Binder design against an NTF2 family protein, round by round

The target is a nuclear transport factor 2 family protein from Pseudomonadota, and the binder is a 63-residue miniprotein. The site poses a mixed chemical problem. Target I104 and I107 offer a greasy strand surface, while the residues around them carry charge of both signs: D105, D108, E134 and E136 are negative, R109 and R135 positive. A binder has to cover the greasy part and still match each charge. The structures and the effects on binding given here all come from prediction models; nothing was measured at the bench.

Target sequence: MSLLTETDLAEIGAVLPRLYAAVGWNTAKAPDWDVFRRCCHRQAVLVPMGSGAATPVPLDAFVAGMEGQRASGAIRSFDEVELGHRIEGYGNLASVRSSFVATIDGIDRRGVTFAHLVREEGRWLILAAAWENEREGAPLPADLI

Starting design: MPEVKVENKIDDKGKRYVKITVDGDIFNVKKVKMDDEVSAEVDGDRLIVRVNGEIIFDSPYKY

In the starting design, binder strand 3 (D25 to V29) lies along the target's charged and greasy strands, and strand 6 and the C-terminal tail cover target I104 and I107. Each round changes the working design, which is replaced only when a variant is predicted to be better.

Round 1. Binder I26 sits mid-interface on strand 3, against target E134, R135 and E136. N28 is on the same strand, and Y61 is in the tail. What happens with I26R + N28L + Y61W?
Result: predicted affinity is lower, and the starting design stays. R26 gains salt bridges with target E134 and E136 but comes close to R110, a like charge. Binder K5 loses its own salt bridge with E136. L28 keeps the backbone pairing with D108, and W61 gains a backbone hydrogen bond to R109. Perhaps the new charge pairs only replace old ones; the three mutations can't be separated.

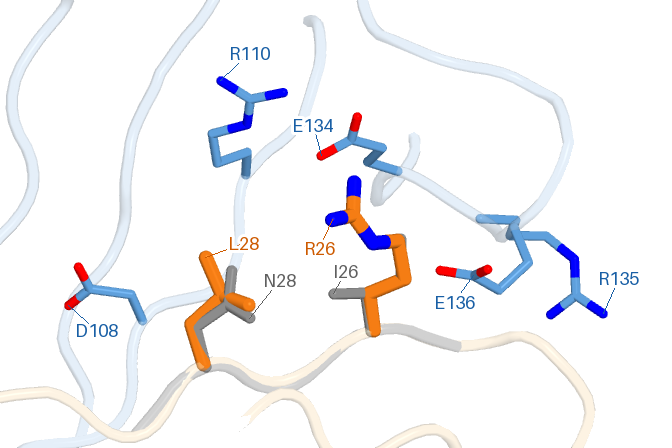
Close-up of I26R and N28L, with old side chains gray, new ones orange, and target D108, R110, E134, R135 and E136 blue. These views use one predicted model apiece and draw its polar contacts as dashes; the description keeps to bonds found in a majority of the models.

Round 2. Binder K30 forms a salt bridge with target D108, and tail residue Y63 packs against I104. What does N28L + K30R + Y63F do?
Result: the change is computed to be neutral, so the starting design stays. R30 keeps the salt bridge, as expected when one positive side chain replaces another, and L28 keeps its backbone pairing. F63 still covers I104 and adds R109, while K5 loses its salt bridge with E136 and V29 its packing on I107.

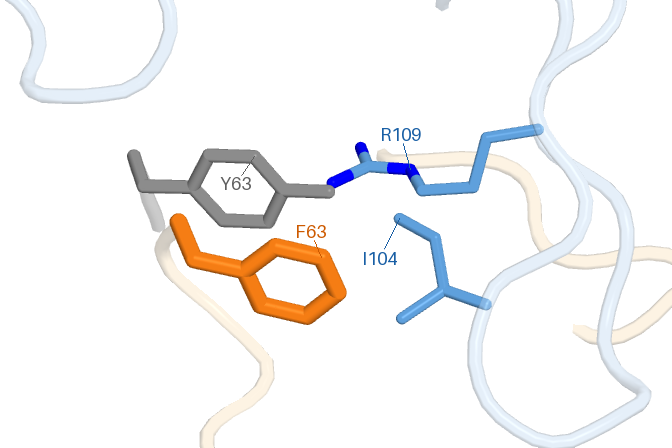
Close-up of Y63F with target I104 and R109.

Round 3. Could a large aromatic ring serve at position 26? The variant is I26W + K62A, where K62 is a tail residue near target S51.
Result: the pair is predicted to be damaging, and the starting design stays. W26 rests on the same three residues as I26, E134, R135 and E136, but binder K19 loses its salt bridge with E136. The bulk of tryptophan may disturb its neighbors, though K62A could also contribute.

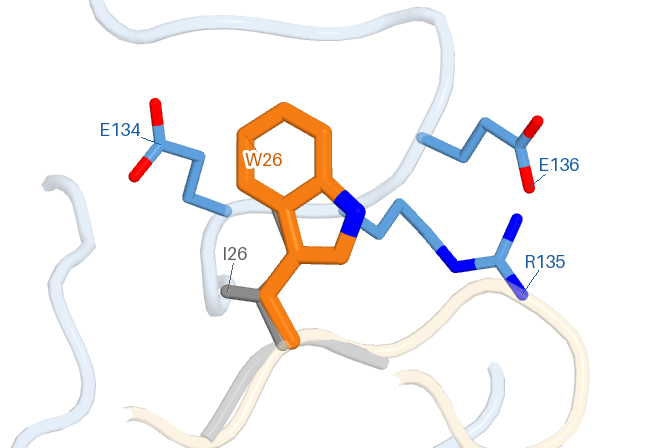
Close-up of I26W with target E134, R135 and E136.

Round 4. Binder D25 on strand 3 forms a salt bridge with target R135, and F57 on strand 6 packs on I107. What if the acid gets longer and the ring is cut back, as D25E + F57A?
Result: predicted affinity is higher, and this becomes the working design. E25 gives up the salt bridge for loose contact with N133, E134 and R135, and the small A57 still reaches I107. Elsewhere, I26 gains backbone pairing with E134, and binder R46 hydrogen-bonds to the backbone of A74. The contacts don't show which mutation helps.

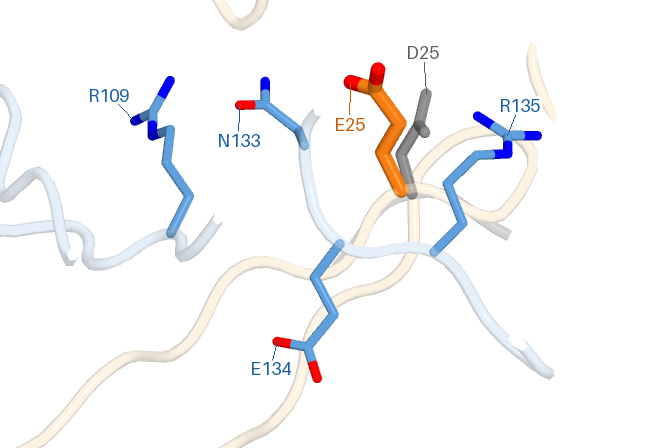
Close-up of D25E with target R109, N133, E134 and R135.

Round 5. Now take K5E + E25D + A57L. This reverses the charge of K5, which pairs with target E136 from strand 1, restores the shorter acid at 25, and enlarges 57.
Result: computed binding goes down sharply, and the round 4 design stays. D25 regains salt bridges, with both R109 and R135, and L57 still packs on I107. E5 has no steady contact; a negative charge there probably suits E136 poorly. I26 also loses its backbone pairing with E134.

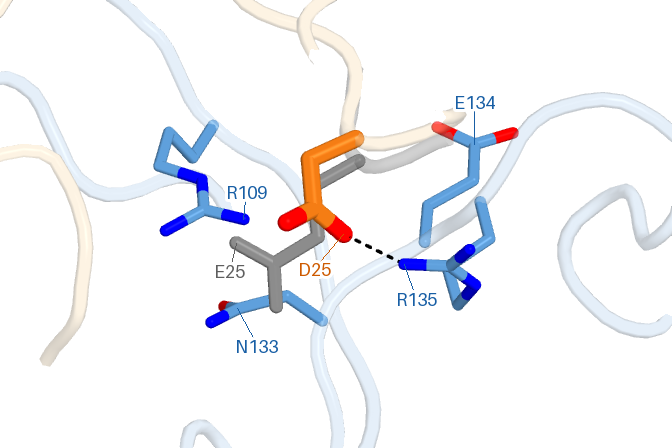
Close-up of E25D with target R109, N133, E134 and R135.

Round 6. What about K5Q + R46T + S59F? The first two remove positive charges, one facing target E136 and one near A74 and R76. The third puts a ring on strand 6, where S59 touches D105.
Result: predicted affinity increases, and this is the new working design. Q5 and T46 make no steady contact, so two polar links are gone. F59 packs on I104, D105 and I107, and E25 now forms a salt bridge with R109. The added greasy surface is a plausible reason, but the mutations came together.

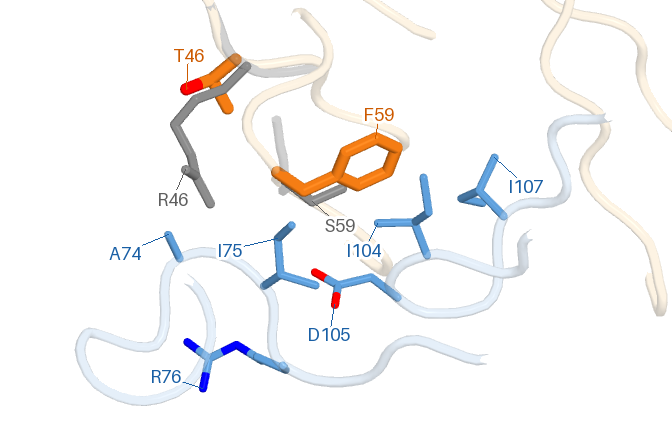
Close-up of S59F and R46T with target A74, I75, R76, I104, D105 and I107.

Round 7. Binder E25 now pairs with target R109 and hydrogen-bonds to N133. What follows from reversing its charge and widening the ring at 59, as E25R + F59W?
Result: the variant is computed to be unfavorable, and the round 6 design stays. R25 lies near R109 and R135, both of its own charge, which likely costs binding. W59 keeps I104 and I107 and adds a hydrogen bond to D105, while A57 loses its packing on I107.

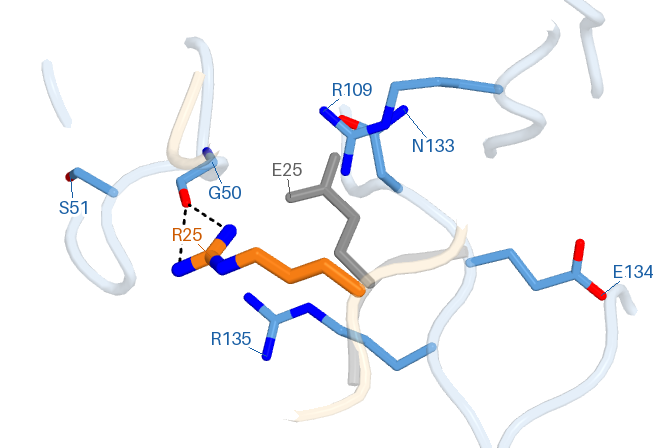
Close-up of E25R with target G50, S51, R109, N133, E134 and R135.

Round 8. The same E25R now comes with K19R, which swaps one positive side chain for another where strand 2 meets target E136. Does K19R preserve the salt bridge?
Result: it does not, and predicted affinity is much lower, so the round 6 design stays. R19 makes no steady contact. R25 again sits close to R135, a like charge, and I26 loses its backbone pairing with E134. Repulsion at 25 is again a likely factor, but the share of K19R is unknown.

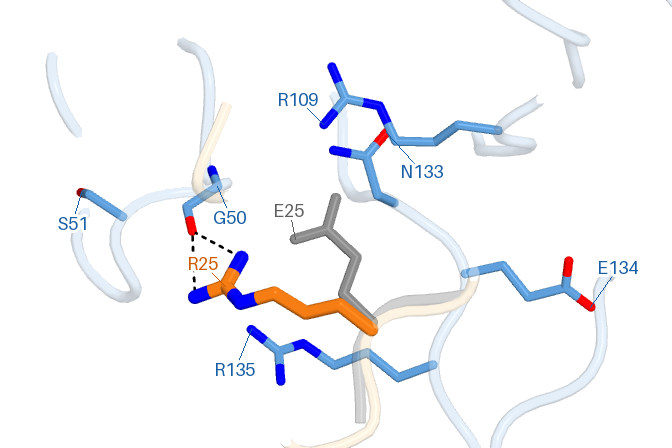
Close-up of E25R with target G50, S51, R109, N133, E134 and R135.

Round 9. Does the ring at 59 matter, or will another nonpolar residue do? Try F59P + Y61F; binder Y61 holds target R109 through its backbone.
Result: predicted affinity decreases, and the round 6 design stays. P59 keeps I107 but loses I104 and D105, in line with its smaller size. F61 keeps the backbone hydrogen bond to R109, so that contact gives no reason to blame it.

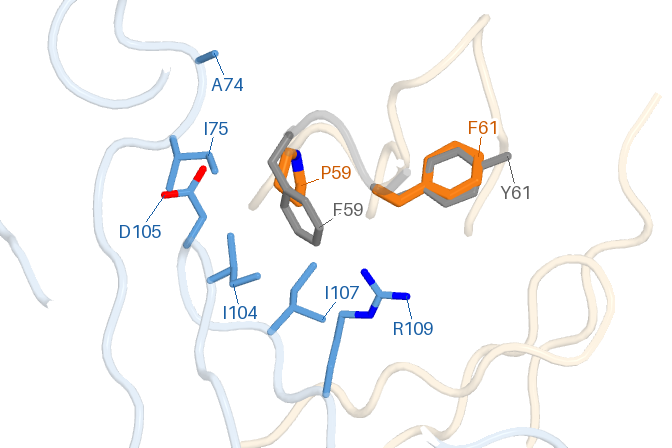
Close-up of F59P and Y61F with target A74, I75, I104, D105, I107 and R109.

Round 10. E25Y + I56T + F59R puts a neutral ring at 25, a more polar residue at strand 6 position 56, and a positive charge at 59. How does the interface respond?
Result: the trio is predicted to be strongly damaging, and the round 6 design stays. Y25 packs on target R135 but loses R109 and N133. R59 touches only I104, giving up D105 and I107, and T56 has only loose contacts. Placing charge against a greasy patch is a probable cost, though no single mutation is isolated.

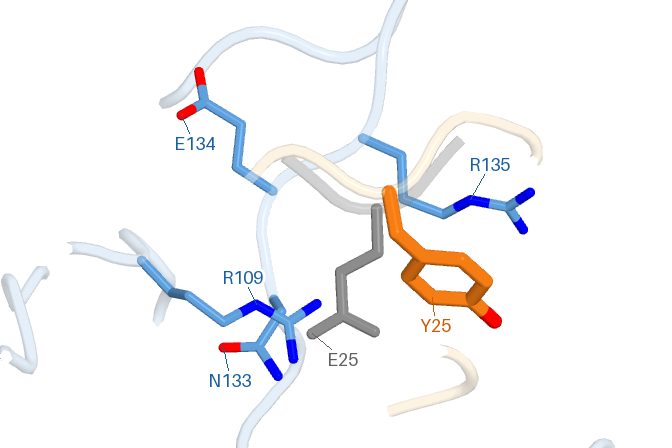
Close-up of E25Y with target R109, N133, E134 and R135.

Round 11. What if position 26 becomes acidic? The variant is K19R + I26D + P60I, with P60 packing on target A74 and I75 from the end of strand 6.
Result: computed binding drops a long way, and the round 6 design stays. D26 keeps its backbone pairing with E134 but loses its side-chain packing and sits near that residue's like charge, a likely penalty. R19 again lacks the salt bridge with E136, and I60 keeps A74 but not I75.

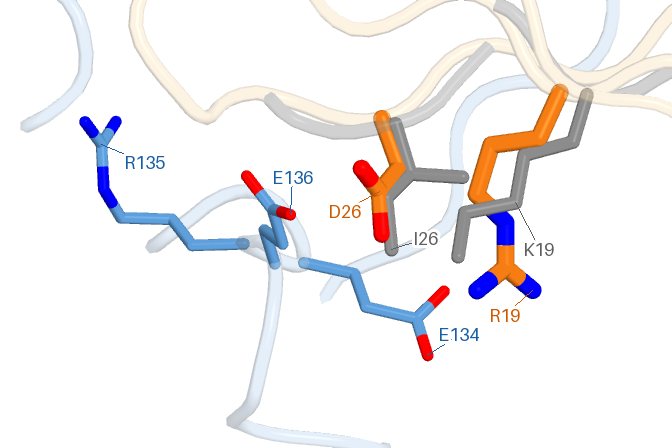
Close-up of I26D and K19R with target E134, R135 and E136.

Round 12. Leucine is the same size as isoleucine but shaped differently. Is that enough to matter in I26L + F59W?
Result: predicted affinity is far lower, and the round 6 design stays. L26 keeps every listed contact of I26, so the contacts there don't explain the drop. W59 keeps I104 and gains I75 but loses D105 and I107, and V29 also leaves I107. Lost greasy contact may contribute.

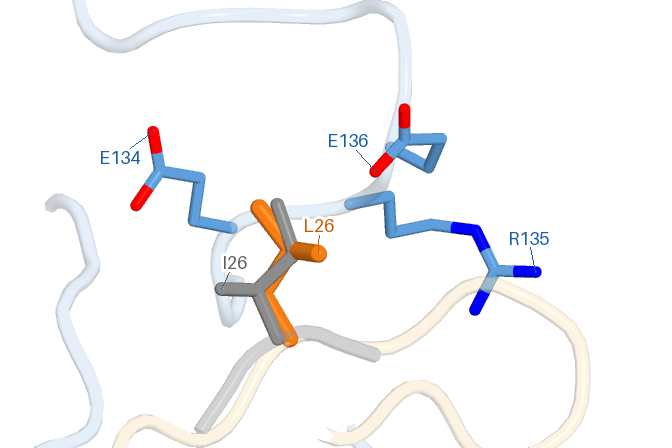
Close-up of I26L with target E134, R135 and E136.

Round 13. Does position 25 need a charge at all? E25L + I56V makes it greasy and trims I56 slightly.
Result: the pair is predicted to be tolerated, with no real change, and the round 6 design stays. L25 packs on target R135 but gives up the salt bridge with R109 and the hydrogen bond to N133. Those polar contacts may therefore add little, unless I56V hides a loss.

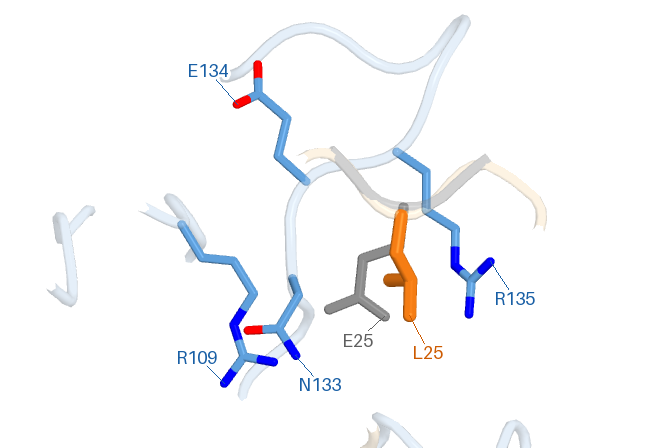
Close-up of E25L with target R109, N133, E134 and R135.

Round 14. T46R returns an arginine to strand 5, and Y63F removes the hydroxyl from the tail ring, which has only loose contacts in the working design. What do they do together?
Result: the pair is computed to be favorable and becomes the working design. F63 now packs on target M66, Q69, I75, F78 and I104, and its backbone hydrogen-bonds to R109. R46 again bonds to the backbone of A74. A less polar ring plausibly suits these mostly greasy neighbors, but R46 may share the credit.

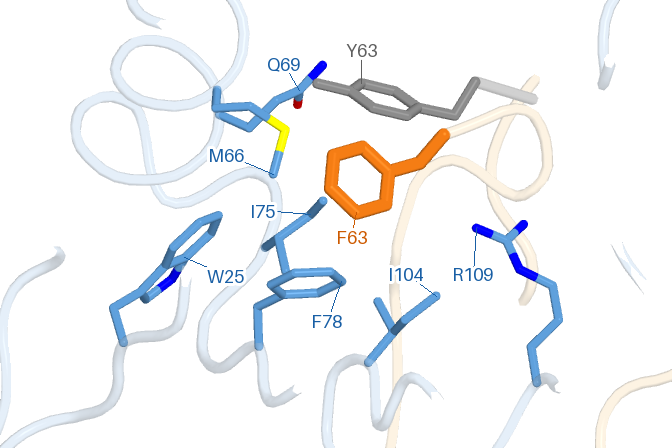
Close-up of Y63F with target W25, M66, Q69, I75, F78, I104 and R109.

Round 15. Binder F27 packs on target I107 and R109 from the middle of strand 3, and K30 pairs with D108. What does F27L + K30Y do?
Result: predicted affinity falls steeply, and the round 14 design stays. The model gives no reliable placement for this variant, so its contacts can't be read. Losing a ring and a positive charge together is a possible cause.

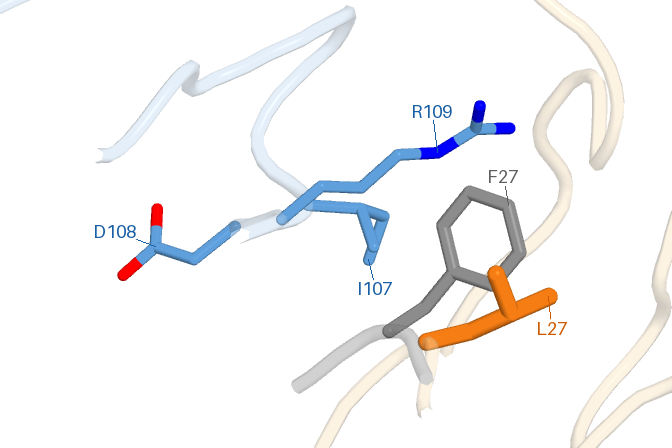
Close-up of F27L with target I107, D108 and R109.

Round 16. E25K + F59H + F63Y makes three positions more polar or reverses their charge. Can the interface absorb that?
Result: the trio is predicted to be severely damaging, and the round 14 design stays. K25 sits near target R135, a like charge. H59 keeps I104 and D105 but loses I107. Y63 keeps only its backbone bond to R109, losing all its packing. Added polarity at greasy contacts is a likely reason, with the shares unknown.

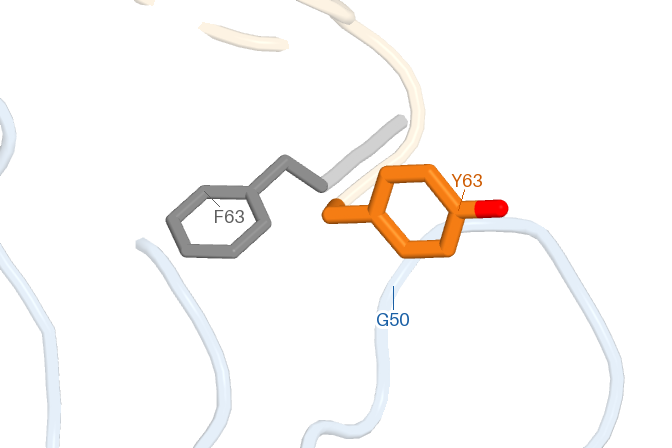
Close-up of F63Y with target G50, the old binder laid onto the new pose.

The best design overall is therefore the one from round 14, with predicted affinity far higher than at the start. It differs from the starting design by K5Q + D25E + F57A + S59F + Y63F.

Final design: MPEVQVENKIDDKGKRYVKITVDGEIFNVKKVKMDDEVSAEVDGDRLIVRVNGEIIADFPYKF

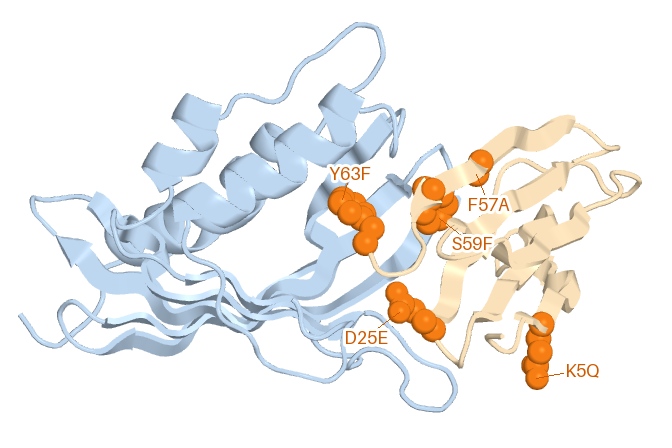
The whole final complex, target pale blue and binder pale orange, with side chains that differ from the start as orange spheres.

What does this target want from a binder? The predictions favor a greasy core ringed by matched charges. At 59, phenylalanine covers target I104, D105 and I107; tryptophan, proline, arginine and histidine all came in variants that fared worse, always with other mutations. At 63, phenylalanine suits the pocket formed by M66, I75, F78 and I104, although the same swap was neutral in round 2, so its value seems to depend on context. F27 is best kept, on the evidence of one uncertain round.

Position 26 favors isoleucine: arginine, tryptophan, aspartate and leucine all appeared in losing variants. At 25, glutamate works and leucine is tolerated, while arginine and lysine, near target R135, are best avoided. K19 is worth keeping for its salt bridge with E136, since arginine lost it both times. K30 can become arginine without losing its pairing with D108. At 5, neutral glutamine is acceptable and glutamate is suspect. At 57, small alanine is enough. R46 is less certain: it was lost in one improvement and regained in another.

The broader lesson is to judge a mutation by what its neighbors keep as well as by what it gains. Several variants here picked up new contacts and were still predicted to bind less well.